The target was a UrcA family protein from Pseudoalteromonas, or possibly one domain of it. Its binding site was almost entirely helical, with hydrophobic side chains lying among acidic and small polar ones.

Target sequence: MKKMIILIASVISIGYYLNAKASQSSFKKETEVKTFSDIYYKIETSSVSIDEIIIGATEFALTMCADRSYQEALGNTVQSCNHHFKMTKDRCASYLIKNSQRFYKDKTKVTLLTERFINCVS

The starting binder was a nanobody of 118 residues: EVQLVESGGGLVQPGRSLTLSCAASGFTVSEYLMGWYRQAPGKQRELVAAIFLSITKYADSVKGRFTISRDNAKNSIYLQMNSLRPEDTALYYCARVYYGGGEAKYVWGQGTQVTVSS

Modelled complex:
């Protein structure tokens, strides 16, 4: 009885350690998504959420708005681009969320969803 | 190290065509907003064309004449310039555009000169 209790406790401890390590590994996201390129890096080892895709697409949209030469070439200003983005971003995000899965691993689908958001807020 | 190297500039007659190339290293071009910009003497640098994902944009002055493209296998972007005019004369730059500190930031190449003259 004493050897069996010690063995069972050891197996439980090892299982708990491995499970905690697996859980910690699962929570160790190497990249917080702040930019679109972070999505492509993250997708190599994990999946990305629709919310993360919107974060990356937002970074693209803000880059486009902030480029004065780009905006002037299109007949806009940095300010008018930022205003339009602010006025449309929540509707466009909601539309994307309603029409998508929660998670993606496919770079092609991530690209299409990003383009859909960019076109909506443009 | 992030680098952009432009090539393909030269002296051409009005109405002719020219193709510019931009080879990138240190990053993947398909993951960023990439653009062609130009600067004539005494003028500010201006957008010519931009590409991000499958979306392309053009300055009004070049629409229908210029085409931006990307080759992911070569990690390069291109500018096909048709029906060239003397006002297209400029130093042409490739750029990666990104967002930092609330403003647009750029990685520039050294530029390639295009001269359109009789």
């Amino acid at each position: 009885m004493k050897k069996m209790i010690i063995l069972i406790a050891s197996v439980i401890s090892i299982g708990y350690y491995l499970n905690a390590k697996a859980s910690q590994s699962s929570f160790k996201k190497e990249t917080e998504v702040k930019t679109f390129s972070d999505i492509y890096y993250k997708i190599e080892t994990s999946s990305v959420s629709i919310d993360e895709i919107i974060i990356g697409a937002t970074e693209f949209a803000l880059t486009m708005c902030a480029d004065r030469s780009y905006q002037e070439a299109l007949g806009n200003t940095v300010q008018s681009c930022n205003h339009h983005f602010k006025m449309t971003k929540d509707r466009c995000a909601s539309y994307l969320i309603k029409n998508s899965q929660r998670f993606y691993k496919d770079k092609t689908k991530v690209t299409l969803l990003t383009e859909r958001f960019i076109n909506c807020v443009s | 190290e992030v680098q952009l190297v432009e090539s393909g500039g030269g002296l051409v007659q009005p109405g002719r065509s020219l193709t510019l190339s931009c080879a990138a290293s240190g990053f993947t071009v398909s993951e960023y907003l990439m653009g062609w910009y130009r600067q004539a003497p005494g003028k500010q640098r201006e957008l010519v064309a931009a590409i991000f994902l499958s979306i392309t944009k053009y300055a009004d002055s070049v629409k229908g004449r210029f085409t931006i493209s990307r080759d992911n296998a070569k990690n390069s972007i291109y500018l096909q310039m048709n029906s060239l005019r003397p006002e297209d004369t400029a130093l042409y730059y490739c750029a990666r555009v990104y967002y930092g500190g609330g403003e647009a930031k750029y990685v520039w190449g050294q530029g390639t000169q295009v001269t359109v003259s009789s």

Residues are numbered sequentially along each chain, without an antibody numbering scheme. Initially, the binder's CDR1 loop lay against target Ser37 and Tyr40, CDR2 reached from target Phe36 and Glu115 to Tyr70, and CDR3 covered the target from Leu62 to Asp67. All structures and outcomes were computed, and none was confirmed by experiment. Each mutant was compared with the baseline, the best design up to that point.

## Mutant 1: Lys57Leu

The model predicted that Lys57Leu strengthened the interface. In CDR2, lysine had rested against target Tyr70 and Leu74; leucine kept both and added Ala73. A compact hydrocarbon probably suited this nonpolar patch better than a charged chain. The mutant became the baseline.

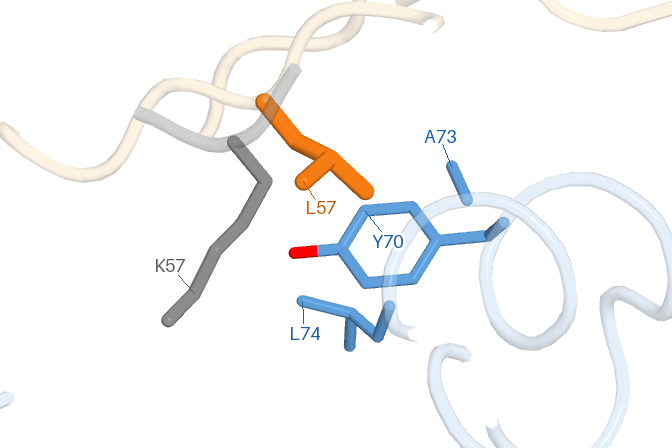
Lys57Leu is shown with the old side chain in gray, the new one in orange and target Tyr70, Ala73 and Leu74 in blue. Throughout, dashed lines are the polar contacts of just the one model drawn; the text follows the consensus of the predictions, so the two can differ.

## Mutant 2: Tyr99Ser

The change was Tyr99Ser, and the predicted hold on the target was looser. This CDR3 tyrosine had covered target Leu62, Thr63 and Ala66, whereas serine reached only Thr63, suggesting that the ring's broad surface mattered. Tyrosine was retained.

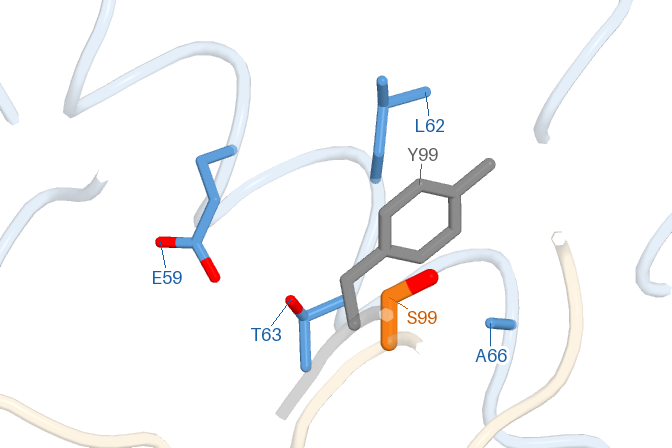
Tyr99Ser is shown beside target Glu59, Leu62, Thr63 and Ala66.

## Mutant 3: Tyr98Gln

Placed in the baseline, Tyr98Gln shifted predicted binding very unfavorably and was discarded. The CDR3 tyrosine had only grazed target Thr63, and glutamine made no steady contact. Yet the binder moved, and its Glu31 and Tyr32 lost target Ser37. A large side chain here may have supported the interface indirectly.

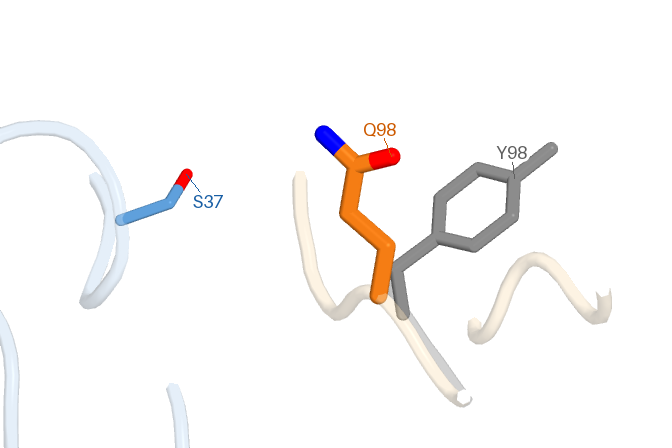
Tyr98Gln is shown near target Ser37, with the old binder laid onto the new pose.

## Mutant 4: Tyr98Asn

According to the model, Tyr98Asn greatly weakened the interface. Asparagine brushed target Ser37, but the binder again moved, separating its Glu31 and Tyr32 from that serine. The shorter amide was no substitute for the ring either, and the baseline stood.

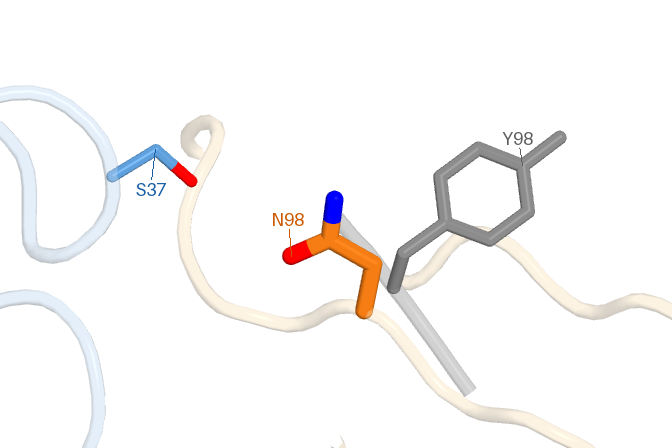
Tyr98Asn is shown near target Ser37, with the old binder superimposed on the new pose.

## Mutant 5: Glu31Leu and Val97Arg

With Glu31Leu and Val97Arg, the computed hold was much looser, and both were dropped. In CDR1, Leu31 added target Phe36 to Ser37 and Tyr40. In CDR3, Arg97 traded valine's packing against target Thr63 for a hydrogen bond to its backbone and a salt bridge with Asp67. Losses elsewhere, including the hydrogen bond from binder Tyr32 to target Ser37, may have outweighed these gains, but neither change could be blamed alone.

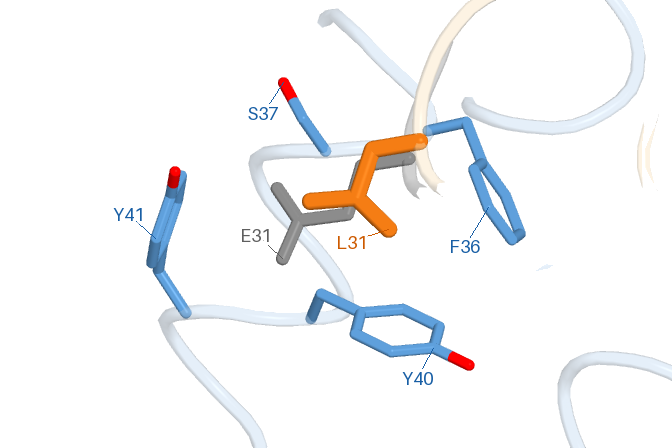
Glu31Leu is shown beside target Phe36, Ser37, Tyr40 and Tyr41.

## Mutant 6: Leu53Ser and Ser54Lys

Introducing Leu53Ser and Ser54Lys into CDR2 shifted predicted binding sharply for the worse, leaving no reliable pose. Binder Leu53 had nestled among target Phe36, Thr111, Thr114 and Glu115, while binder Ser54 hydrogen-bonded to that glutamate. Disturbing either arrangement could have been responsible, and neither change was kept.

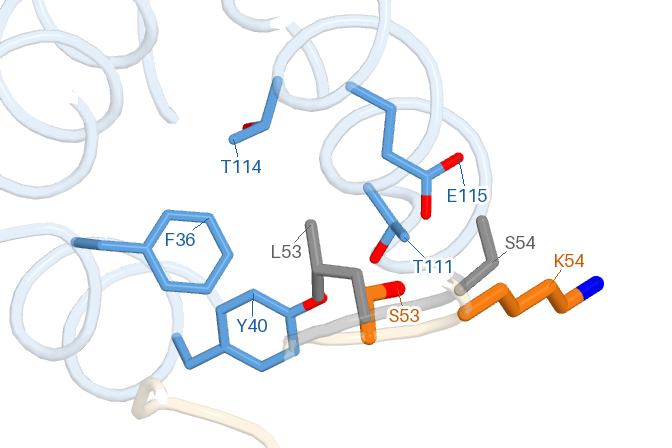
Leu53Ser and Ser54Lys are laid onto the earlier pose beside target Phe36, Tyr40, Thr111, Thr114 and Glu115.

## Mutant 7: Leu53Ile and Tyr58Trp

The model indicated that Leu53Ile with Tyr58Trp weakened the interface. Isoleucine kept target Phe36, Thr111 and Thr114 but lost Glu115, while CDR2 position 58 exchanged a glancing contact with target Ala73 for one with Tyr70. Isoleucine's branching near the backbone may have fitted less well, though the effects were not separated. Both were set aside.

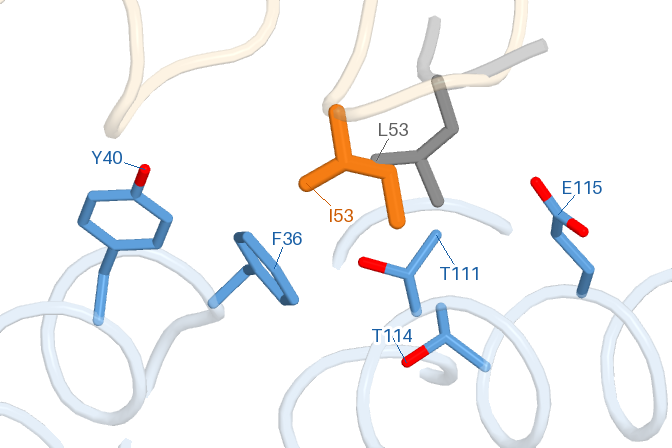
Leu53Ile is shown among target Phe36, Tyr40, Thr111, Thr114 and Glu115.

## Mutant 8: Ser54Arg and Leu57Trp

The changes were Ser54Arg and Leu57Trp, and the expected hold was far looser. Arginine kept the backbone hydrogen bond to target Glu115 and added a salt bridge. Tryptophan hydrogen-bonded to target Tyr70 but left Ala73 and Leu74 for Phe60 and Met64. The binder shifted, perhaps to accommodate the combined bulk, and the pair was rejected.

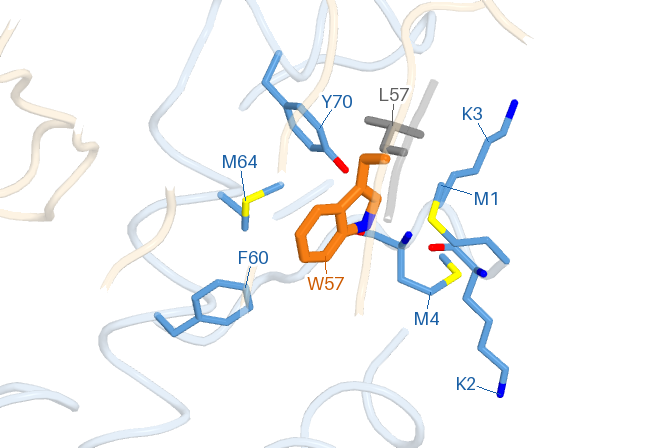
Leu57Trp is shown with target residues including Phe60, Met64 and Tyr70.

## Mutant 9: Tyr98Leu

In the baseline, Tyr98Leu made predicted binding much less favorable and was not kept. The model could not place the binder with confidence. Tyrosine's faint contact with target Thr63 did not explain this, but hydrophobicity alone seemed insufficient here.

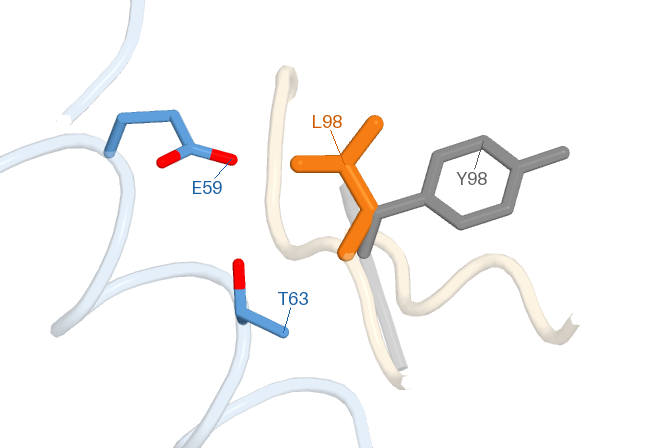
Tyr98Leu is laid onto the earlier pose near target Glu59 and Thr63.

## Mutant 10: Leu53Val

The model predicted that Leu53Val severely weakened the interface. Valine retained target Thr111 and Glu115 but lost Phe36 and Thr114, and the binder moved, drawing CDR1 off target Ser37. Leucine's extra carbon apparently helped it span these helices, so it stayed.

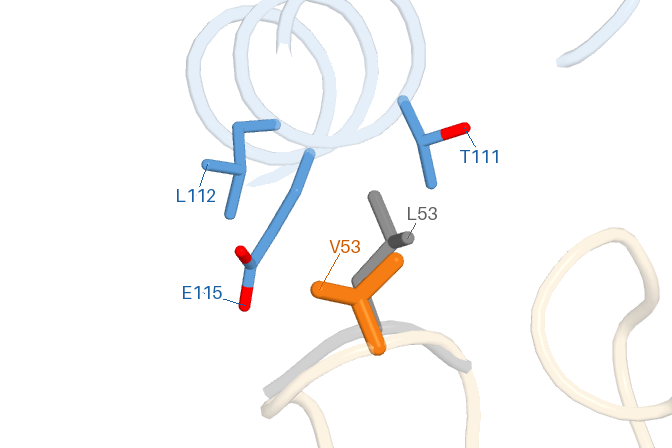
Leu53Val is shown by target Thr111, Leu112 and Glu115, with the old binder laid onto the new pose.

## Mutant 11: Ser30Phe and Glu103Val

With Ser30Phe and Glu103Val, the modelled hold was much looser, and both were discarded. In CDR1, serine had grazed target Phe36, whereas phenylalanine lay against Thr111. CDR3 position 103 remained peripheral, passing from target Ala66 to Thr63. The binder shifted and its Glu31 lost target Ser37 and Tyr40, a plausible cost that could not be assigned to either change.

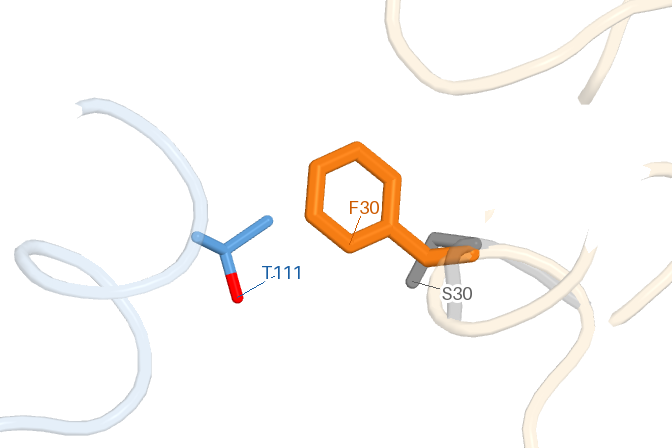
Ser30Phe is shown by target Thr111, with the old binder superimposed on the new pose.

## Mutant 12: Leu33Ile

Placed in the baseline, Leu33Ile shifted predicted binding unfavorably. This CDR1 residue kept target Phe60 but exchanged Tyr70 for Thr63 and Met64, while binder Leu57 lost target Ala73. Since the two side chains are isomers, shape was the likely cause. Leucine remained.

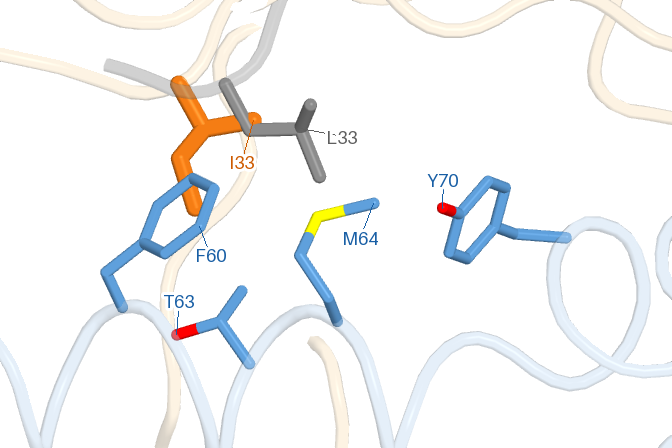
Leu33Ile is shown among target Phe60, Thr63, Met64 and Tyr70.

## Mutant 13: Tyr98Ser

According to the model, Tyr98Ser greatly weakened the interface. Serine lost the light touch on target Thr63, and binder Tyr32 again lost its hydrogen bond to target Ser37. This fitted an indirect role for a large residue at position 98, and the baseline was unchanged.

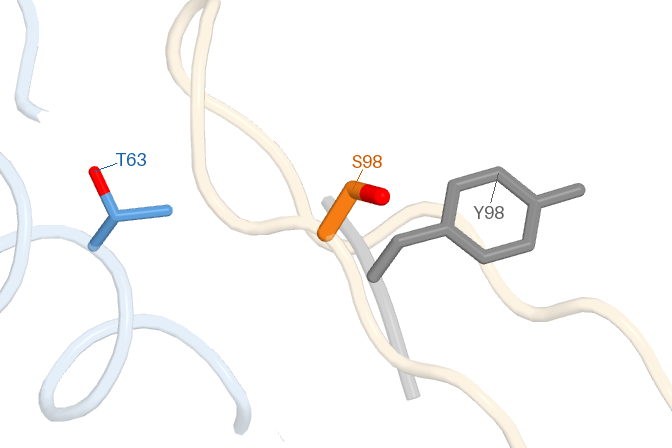
Tyr98Ser is shown near target Thr63.

## Mutant 14: Glu31Met and Tyr98Arg

The changes were Glu31Met and Tyr98Arg, and the predicted hold was tighter. Methionine kept target Ser37 and Tyr40 and added Tyr41, while arginine only skimmed target Thr35, Glu59 and Thr63. Methionine may have suited the aromatic surface, and arginine's long chain and flat tip may have stood in for the ring. Neither could take sole credit, and both entered the baseline.

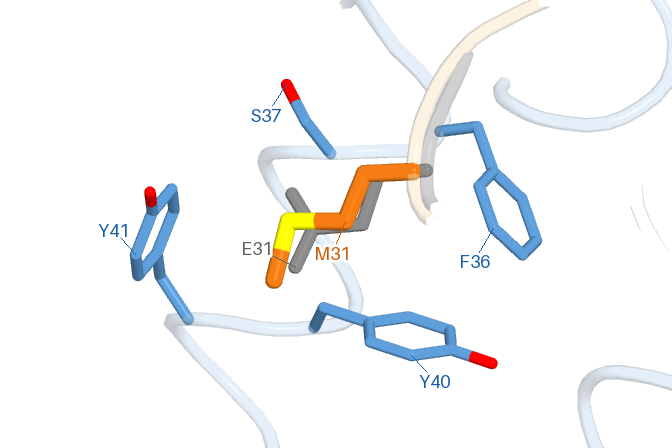
Glu31Met is shown beside target Phe36, Ser37, Tyr40 and Tyr41.

## Mutant 15: Phe52Leu

Added to this baseline, Phe52Leu shifted predicted binding favorably and was carried forward. Leucine kept target Phe60 and Met64 but gave up Ile118, which binder Ile55 now contacted. The smaller hydrophobic side chain may have let CDR2 settle more comfortably.

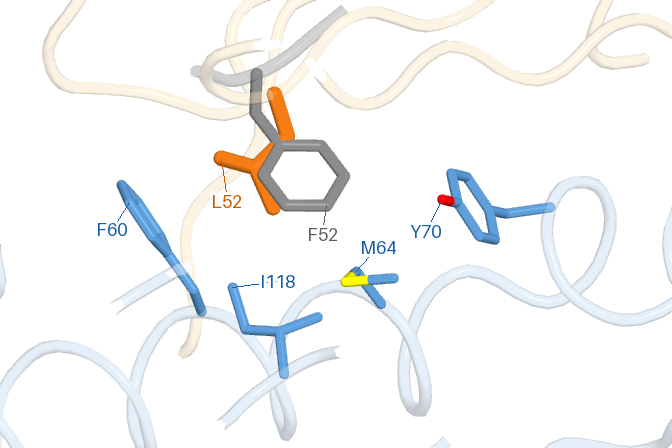
Phe52Leu is shown among target Phe60, Met64, Tyr70 and Ile118.

## Mutant 16: Ile55Ser

The model indicated that Ile55Ser severely weakened the interface, and it gave no dependable pose. Isoleucine had rested on target Ile118, a hydrophobic contact that small, polar serine probably could not replace. The change was dropped.

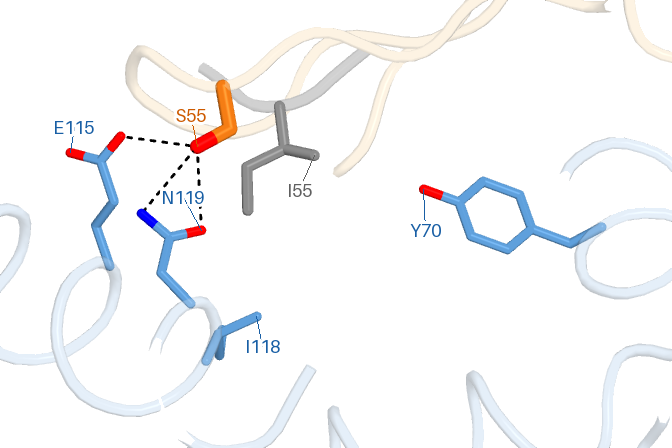
Ile55Ser is shown with target Tyr70, Glu115, Ile118 and Asn119.

## Mutant 17: Arg98Tyr and Ala104His

With Arg98Tyr and Ala104His, the computed hold was far looser and the pose uncertain, so neither was kept. In CDR3, Arg98 had grazed target Thr63, and Ala104 had sat against target Ala66. Because earlier baselines tolerated Tyr98, crowding by histidine seemed the likelier cause, although it was not tested alone.

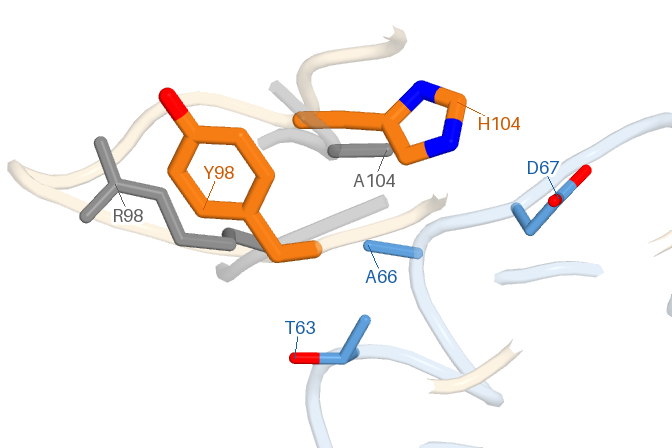
Arg98Tyr and Ala104His are shown beside target Thr63, Ala66 and Asp67.

## Mutant 18: Ala104Arg

Placed in the baseline, Ala104Arg shifted predicted binding very unfavorably and was rejected. No trustworthy pose emerged, despite the opposite charge of nearby target Asp67. Alanine's contact with target Ala66 may have left little room for a larger residue.

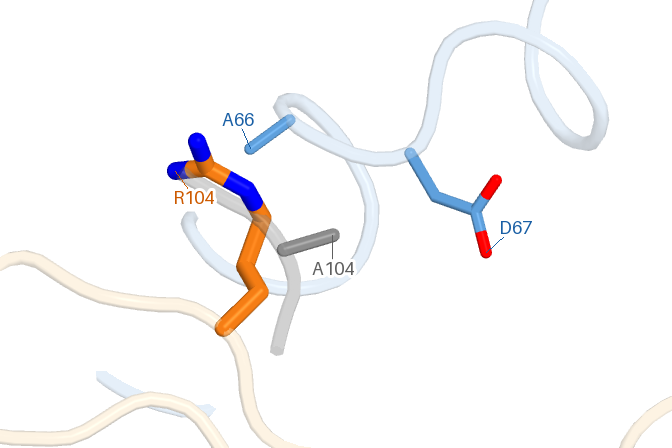
Ala104Arg is shown beside target Ala66 and Asp67.

## The resulting design

The best design, mutant 15, carried Glu31Met, Phe52Leu, Lys57Leu and Tyr98Arg. It was predicted to bind far better than the starting nanobody, with a confidently modelled interface.

Final sequence: EVQLVESGGGLVQPGRSLTLSCAASGFTVSMYLMGWYRQAPGKQRELVAAILLSITLYADSVKGRFTISRDNAKNSIYLQMNSLRPEDTALYYCARVRYGGGEAKYVWGQGTQVTVSS

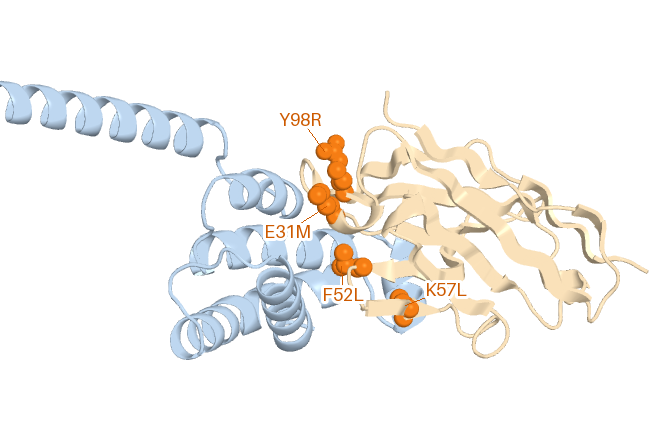
The final complex is shown with the target in pale blue, the binder in pale orange and side chains that differ from the start as orange spheres.

The predictions favored medium-sized aliphatic side chains across the target's hydrophobic surface. Binder Leu52 met target Phe60 and Met64, Leu53 bridged target Phe36 and the helix bearing Thr111 and Thr114, Ile55 covered target Ile118, and Leu57 lay on target Tyr70, Ala73 and Leu74. Leucine was preferred to the beta-branched alternatives tried at binder positions 33 and 53. In CDR3, the model favored a broad ring at 99, a small residue at 104 and a large one at 98, either tyrosine or, together with Met31, arginine.

Hydrogen bonds persisted from binder Ser54 to target Glu115 and from binder Tyr37 and Tyr106 to target Asp67, although their individual worth was not tested. The predictions argued against shrinking binder positions 53, 55, 98 or 99 and against enlarging 104. They also gave no encouragement to pursuing target Asp67 or Glu115 with long cationic side chains, since the double mutants that gained those salt bridges fared much worse.